The target was a SnoaL-like domain-containing protein from Actinomycetes.

Target sequence: MTEKDMKALVERMYAAAMAGDVDAVDEIFAPGFYSHPMGTTGVEAVKNAWREILARYPELRVEADQMVAEGDTVAVRASVYPRPGADGEPAALLEMMRVEDGRIAELWAASNVSLR

Starting minibinder sequence: MSEFERELREILEFAESIEEKVEEFEEENAEYAEKYGYPPEVKFNLSWVRLLIKLARLVMKRFPRLAKKLLKLAEEALKEAIEEIRRAKQ

Backbone model:
């Protein structure tokens, strides 16, 4: 999978998350997906997380500001806006994903802010 | 010492060298920051440096080449912060 393809997968993932398209999770994430931040295996935790965040922030925006890839991994710096036109700084999120067979198989994350 | 252990040591030294430069940056600009606050662009780049180093340290044992790329980006972001604060002081 090329670097361009991995970056497109990440952008598709953020777009699906913002749209609340939990059915897309099965296409974007591997069945054995592991999240280091959540400590979970499988895609059901991803679907639940997307449902929860959109229930709280129905107009959530995530912008992929910068991406770097190496081998089968991609790290992305993202700006998270809970609401359109909100004053103040966005939340800064750095995610790193390992891609396997065209799907996200493993996730690490770091953030400089807490979202409620 | 194995090649893996040598590679990890090099990554740690690189991370530490960037962290030292951030400390020097903050010391050199402490009066400016106290009086005026950092310009937004400087705050952005310093935050980015810290996140990149944090992730590099988190993943370096399994993904040493990615960790090196992350640290190179951190070094570049710090260079940008240095340039930006010099322009702000002019």
């Amino acid at each position: 999978m090329t670097e361009k393809d991995m970056k497109a997968l990440v952008e598709r993932m953020y777009a699906a998350a913002m749209a609340g398209d939990v059915d897309a999770v099965d296409e974007i994430f591997a069945p054995g997906f592991y999240s280091h931040p959540m400590g979970t295996t499988g895609v059901e935790a991803v679907k639940n997380a997307w449902r929860e965040i959109l229930a709280r922030y129905p107009e959530l925006r995530v912008e992929a500001d910068q991406m770097v890839a190496e081998g089968d991994t991609v790290a992305v710096r993202a700006s998270v806006y809970p609401r359109p036109g909100a004053d103040g700084e966005p939340a800064a999120l750095l995610e790193m994903m390992r891609v396997e067979d065209g799907r996200i198989a493993e996730l690490w994350a770091a953030s400089n802010v807490s979202l409620r | 010492m194995s090649e893996f252990e040598r590679e990890l040591r090099e990554i740690l030294e690189f991370a530490e060298s960037i962290e030292e430069k951030v400390e020097e940056f903050e010391e050199e600009n402490a009066e400016y920051a106290e009086k005026y606050g950092y310009p937004p662009e400087v705050k952005f780049n310093l935050s980015w440096v810290r996140l990149l180093i944090k992730l590099a340290r988190l993943v370096m044992k399994r993904f040493p080449r990615l960790a090196k790329k992350l640290l190179k980006l951190a070094e570049e972001a710090l260079k940008e912060a240095i340039e930006e604060i010099r322009r702000a002081k002019q």

All structures and binding outcomes described here came from computation, and none was measured experimentally.

## Round 1: F44R

Binder residue F44, on helix 2, rested against target R77. Replacing it with arginine gave higher predicted affinity, and this variant became the working design. The new R44 sat near R77, pairing like charges, so the contacts did not explain the gain.

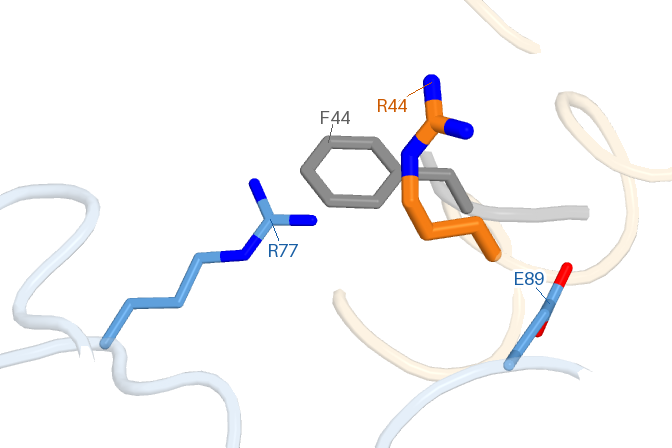
F44R beside target R77 and E89, with the old side chain gray, the new one orange and target residues blue. Here and below, any dashes link polar atoms that lie close in one sampled model; a bond that most other predictions lack is treated as absent in the text.

## Round 2: K69M

On binder helix 3, K69 touched target V68, formed a salt bridge with E70 and hydrogen-bonded to the backbone of A69. Predicted affinity was lower with methionine. No reliable pose emerged, but a neutral, nonpolar side chain presumably sacrificed both polar interactions.

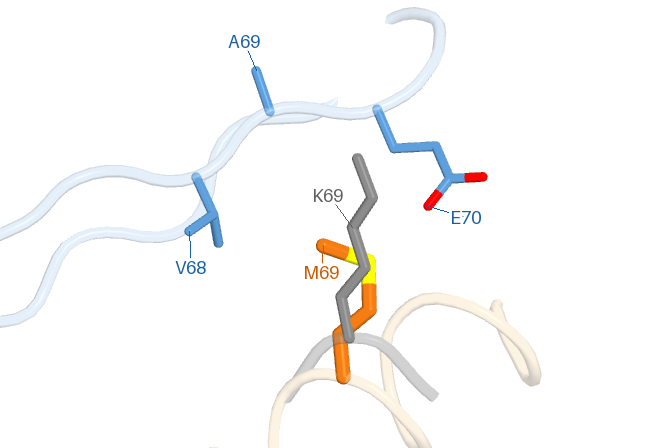
K69M with target V68, A69 and E70.

## Round 3: L51F

The binder's L51, on helix 2, lay against target A92, A110 and S111. Phenylalanine brought much lower predicted affinity. The binding geometry was uncertain, though the ring may have been too bulky to settle against these small residues.

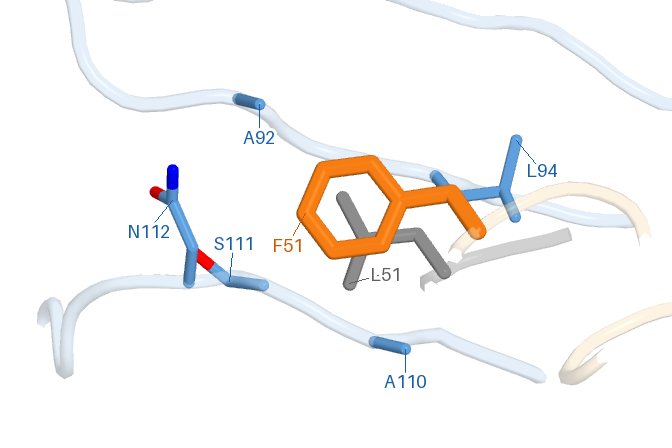
L51F among target A92, L94, A110, S111 and N112.

## Round 4: K69R

Arginine replaced binder K69, the partner of target E70 and the A69 backbone. Predicted affinity came out lower, so lysine stayed. The complex could not be modelled with confidence. Positive charge alone seemed insufficient, perhaps because lysine's compact amino group served both partners better than a broad guanidinium group.

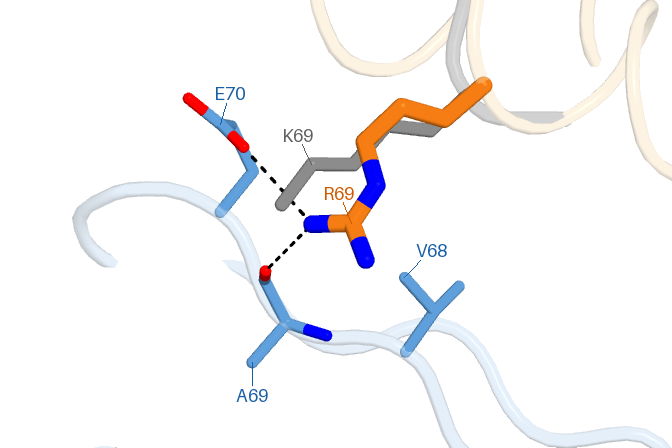
K69R near target V68, A69 and E70.

## Round 5: L51V

This replacement shortened the binder leucine that met target A92, A110 and S111. The result was far lower predicted affinity, without a dependable pose. Valine, although hydrophobic, probably lacked the reach or shape to cover the same patch.

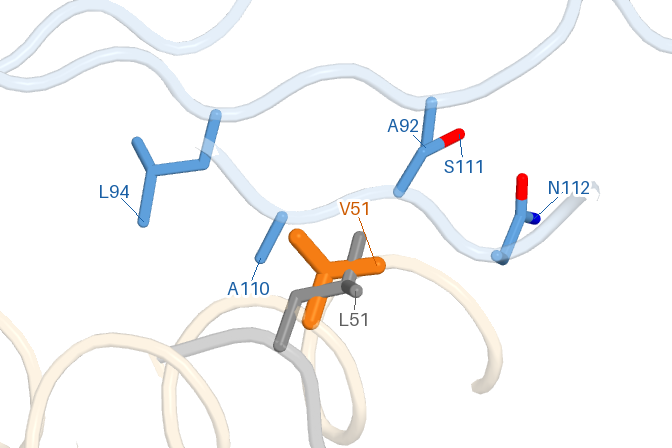
L51V facing target A92, L94, A110, S111 and N112.

## Round 6: V59W

V59, on binder helix 2, contacted target M96 and W108. With tryptophan there, predicted affinity was much lower. The variant had no trustworthy placement, and a likely explanation was that its large ring system overfilled a space suited to valine.

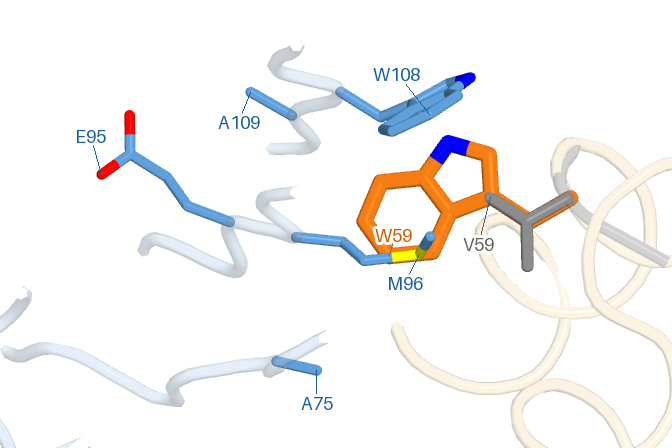
V59W laid onto the earlier design's pose, with target A75, E95, M96, W108 and A109.

## Round 7: R44Q

Glutamine replaced binder R44, whose positive charge lay near target R77. Predicted affinity was essentially unchanged, and the working design kept arginine. Q44 made no consistent target contact, while binder K43 gained a salt bridge to target E89 and binder L51 reached target L94. The tie suggested that the first round's benefit owed more to exchanging phenylalanine for a polar residue than to arginine itself.

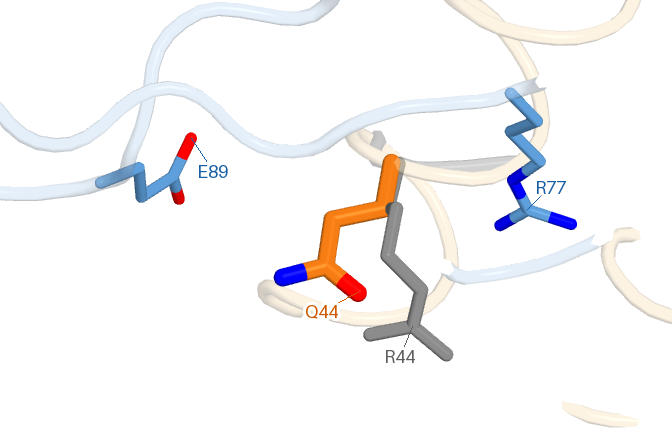
R44Q alongside target R77 and E89.

## Round 8: L70K

The binder's L70, on helix 3, only grazed target V68 and A75. Lysine in its place left predicted affinity far lower and the pose unresolved. Such light contact hardly accounted for the loss. Possibly the charge was poorly tolerated in nonpolar surroundings, or leucine helped hold the binder's helices together.

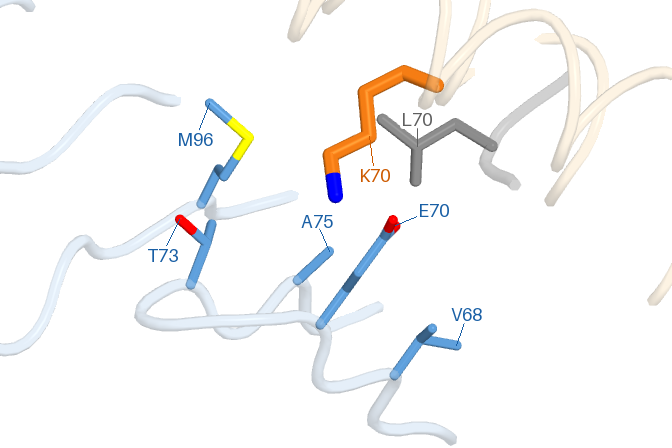
L70K with target V68, E70, T73, A75 and M96.

## Round 9: W48E

Glutamate replaced W48, which extended from binder helix 2 onto target R77 and L94. Predicted affinity was sharply lower, and no convincing complex was obtained. Although glutamate could in principle have paired with R77, the site apparently preferred a broad aromatic face against the arginine and leucine.

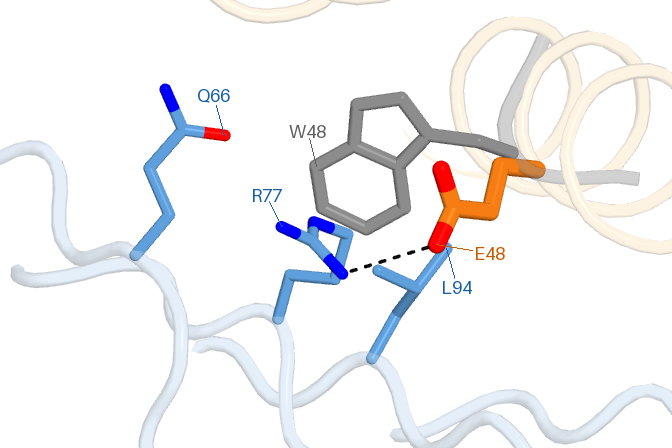
W48E near target Q66, R77 and L94.

## Round 10: L51I

Binder L51, seated on target A92, A110 and S111, was exchanged for its isomer isoleucine. This variant had much lower predicted affinity and no reliable pose. Together with phenylalanine and valine, it pointed to a need for leucine's particular shape, since even moving the branch closer to the backbone was costly.

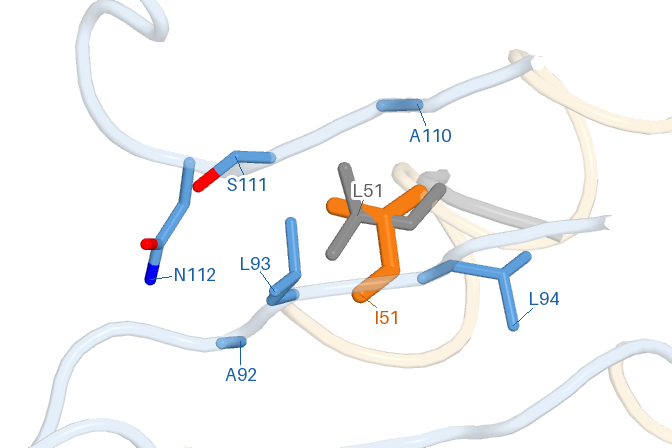
L51I amid target residues including A92, L94, A110 and S111.

## Round 11: L66Y

L66, on binder helix 3, leaned on target E70 and M96. Tyrosine made predicted affinity lower, so leucine remained. The new contacts could not be established, but a rigid ring with a polar hydroxyl may have fitted this space poorly.

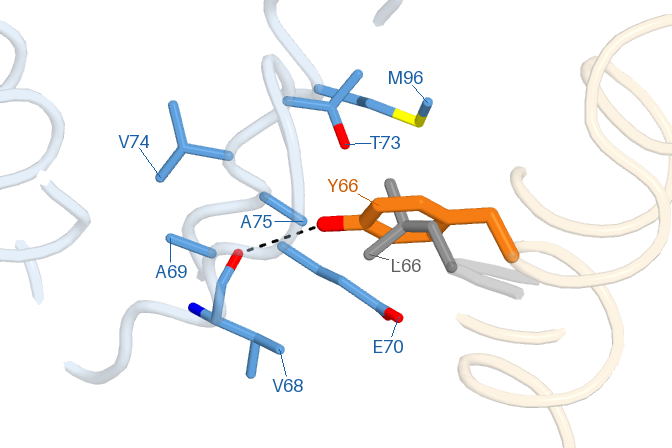
L66Y beside target V68, A69, E70, T73, V74, A75 and M96.

## Round 12: V59M

Methionine took the place of binder V59, next to target M96 and W108. Predicted affinity was far lower than for the working design, and the binding mode was unclear. A flexible chain had now fared badly, as had rigid tryptophan, suggesting that the position needed a compact side chain.

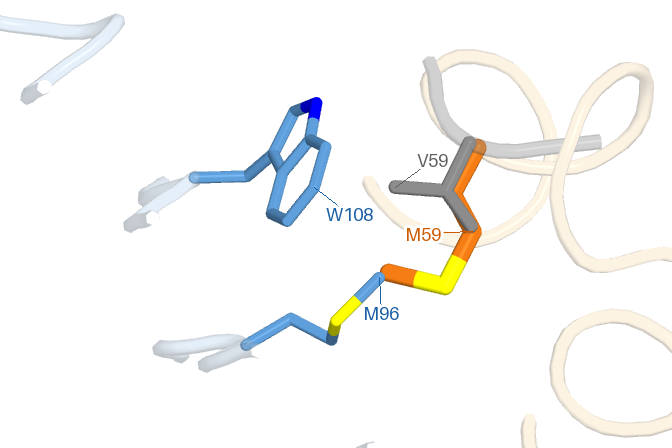
V59M with target M96 and W108.

## Round 13: F63I

F63, in the loop between binder helices 2 and 3, nestled against target T73, M96, R98 and W108. Isoleucine produced much lower predicted affinity. No pose was secure enough to interpret, but hydrophobicity alone seemed unable to substitute for the ring's flat surface.

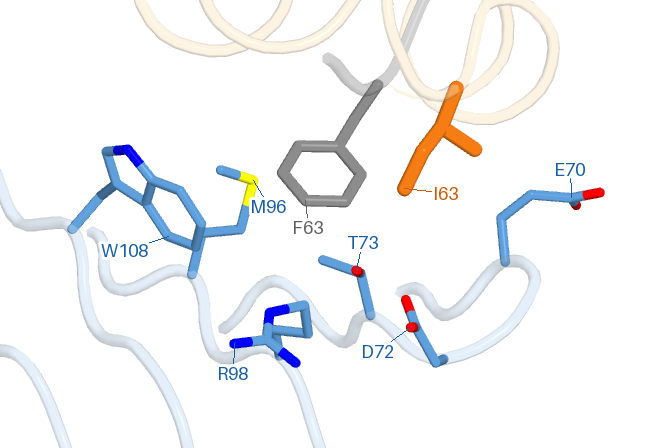
F63I among target residues including T73, M96, R98 and W108.

## Round 14: F63R

Arginine was next to replace binder F63 at the patch formed by target T73, M96, R98 and W108. Predicted affinity was again far lower, with the binder's placement in doubt. Losing the ring probably hurt, and a positive charge near target R98 may have added to the cost.

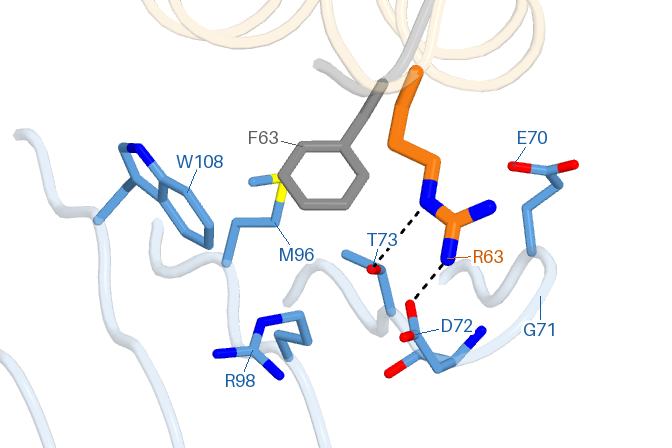
F63R near target residues including E70, D72, M96, R98 and W108.

## Round 15: F63N

Small, neutral asparagine replaced the same binder ring on target T73, M96, R98 and W108. Predicted affinity was lower, though less severely than with isoleucine or arginine, and phenylalanine stayed.

N63 touched target E70 and hydrogen-bonded to its backbone. Binder K54 and L66 gained contact with target A110 and T73, respectively. Meanwhile, binder V59 and K69 stopped packing against target W108 and E70, and binder R62 lost its salt bridge to target E106. The new interactions may have partly offset these losses and that of the ring.

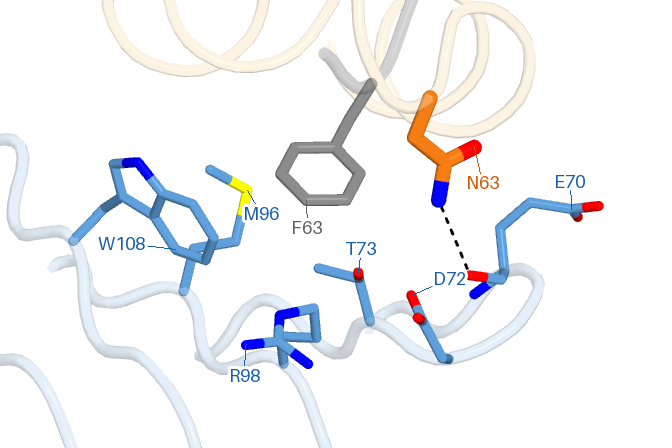
F63N with target E70, D72, T73, M96, R98 and W108.

## Round 16: R62I

R62, on binder helix 2, formed a salt bridge with target E106 while lying near the positive target R98. Changing it to isoleucine led to much lower predicted affinity and an uncertain pose. The salt bridge was probably worth more than any relief from repulsion.

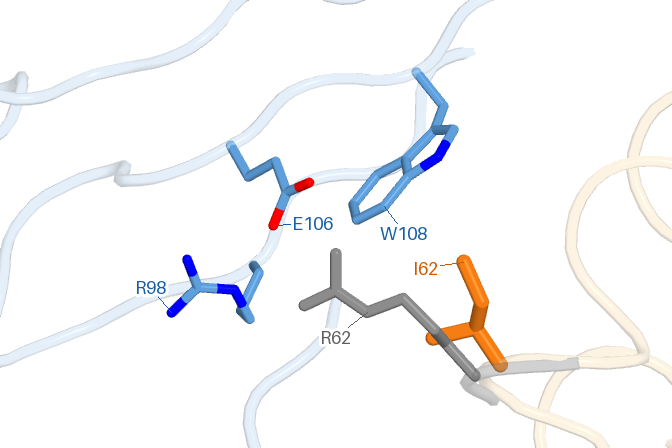
R62I beside target R98, E106 and W108.

## Round 17: L66M

Binder L66, in contact with target E70 and M96, became methionine. Predicted affinity was much higher, and the replacement joined F44R in the working design. M66 retained the old partners and also reached target V68, A69, T73, V74 and A75. Its flexible, unbranched chain likely followed the surface of these strands more closely than leucine or tyrosine could.

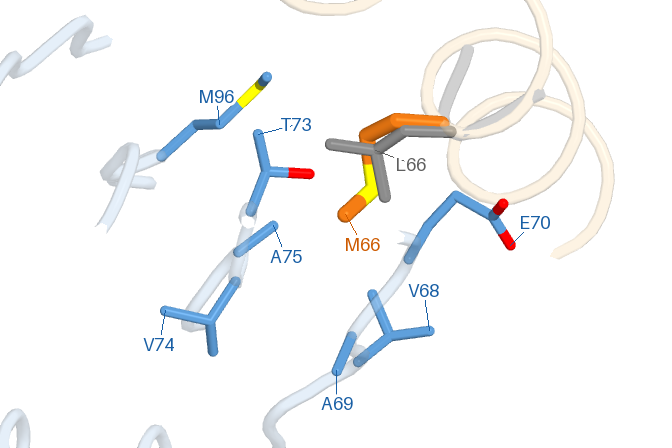
L66M among target V68, A69, E70, T73, V74, A75 and M96.

## Round 18: S47I

S47, on binder helix 2, made a hydrogen bond to target N112. Isoleucine gave higher predicted affinity and was carried forward. I47 lay against N112, while binder R44 gained a hydrogen bond to the backbone of target P90 and no longer sat near target R77. Binder K69 lost contact with target V68. The benefit may have come from added nonpolar packing, the repositioned arginine, or both.

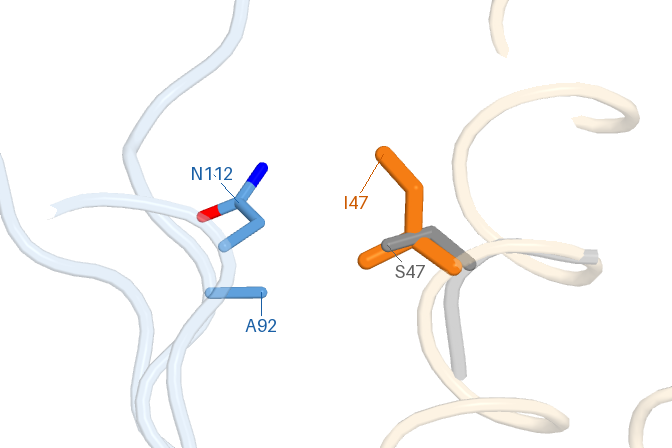
S47I next to target A92 and N112.

## Round 19: F63D

Aspartate replaced binder F63, which now rested on target T73, M96 and W108. Predicted affinity was far lower, and the replacement was dropped. D63 merely brushed target E70, T73 and M96. Binder R62 gained contact with target W108 as binder L58 lost it, and binder R44 lost its hydrogen bonds to target S79 and P90. A short, charged side chain was probably ill suited to covering this largely hydrophobic patch.

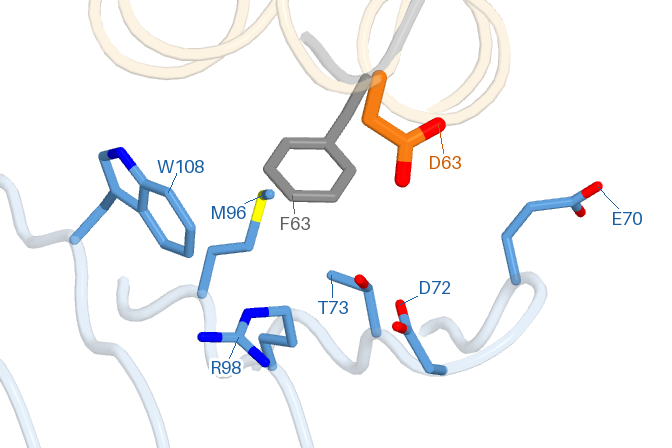
F63D with target E70, D72, T73, M96, R98 and W108.

## The final design and what the target favored

The best design of the series carried F44R/S47I/L66M. Its predicted affinity was much higher than that of the start, and its interface was modelled with confidence.

Final sequence: MSEFERELREILEFAESIEEKVEEFEEENAEYAEKYGYPPEVKRNLIWVRLLIKLARLVMKRFPRMAKKLLKLAEEALKEAIEEIRRAKQ

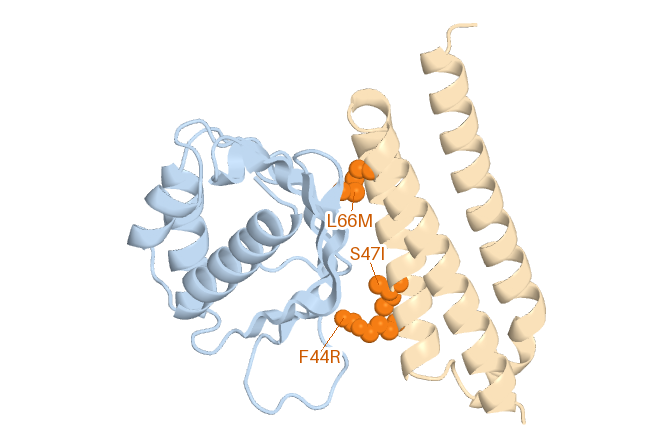
The whole final complex, with the target pale blue, the binder pale orange and the F44R/S47I/L66M side chains as orange spheres.

The predictions favored closely fitted hydrophobic side chains laid across the target's strands. On the binder, that meant tryptophan at 48 against target R77 and L94, leucine at 51 against A92, A110 and S111, compact valine at 59 and aromatic phenylalanine at 63 against M96 and W108, and flexible methionine at 66 along the stretch from V68 to A75. Isoleucine at 47 added a smaller gain than that methionine. Binder L52, L55, L58 and L73 also lined the interface, but were never varied.

Among the binder's polar positions, the predictions favored arginine at 62 for target E106 and lysine at 69 for target E70 and the A69 backbone. Binder R65 also paired with target E70, although its importance went untested. At binder position 44, arginine was preferred to phenylalanine, and glutamine did about as well as arginine when compared.

The changes to avoid, by these predictions, were reshaping binder L51, enlarging V59, removing the rings of W48 or F63, replacing R62 or K69, and placing tyrosine at 66 or lysine at 70. Even conservative replacements could lower predicted affinity, so this target appeared to need a match in side-chain shape as well as in charge and hydrophobicity.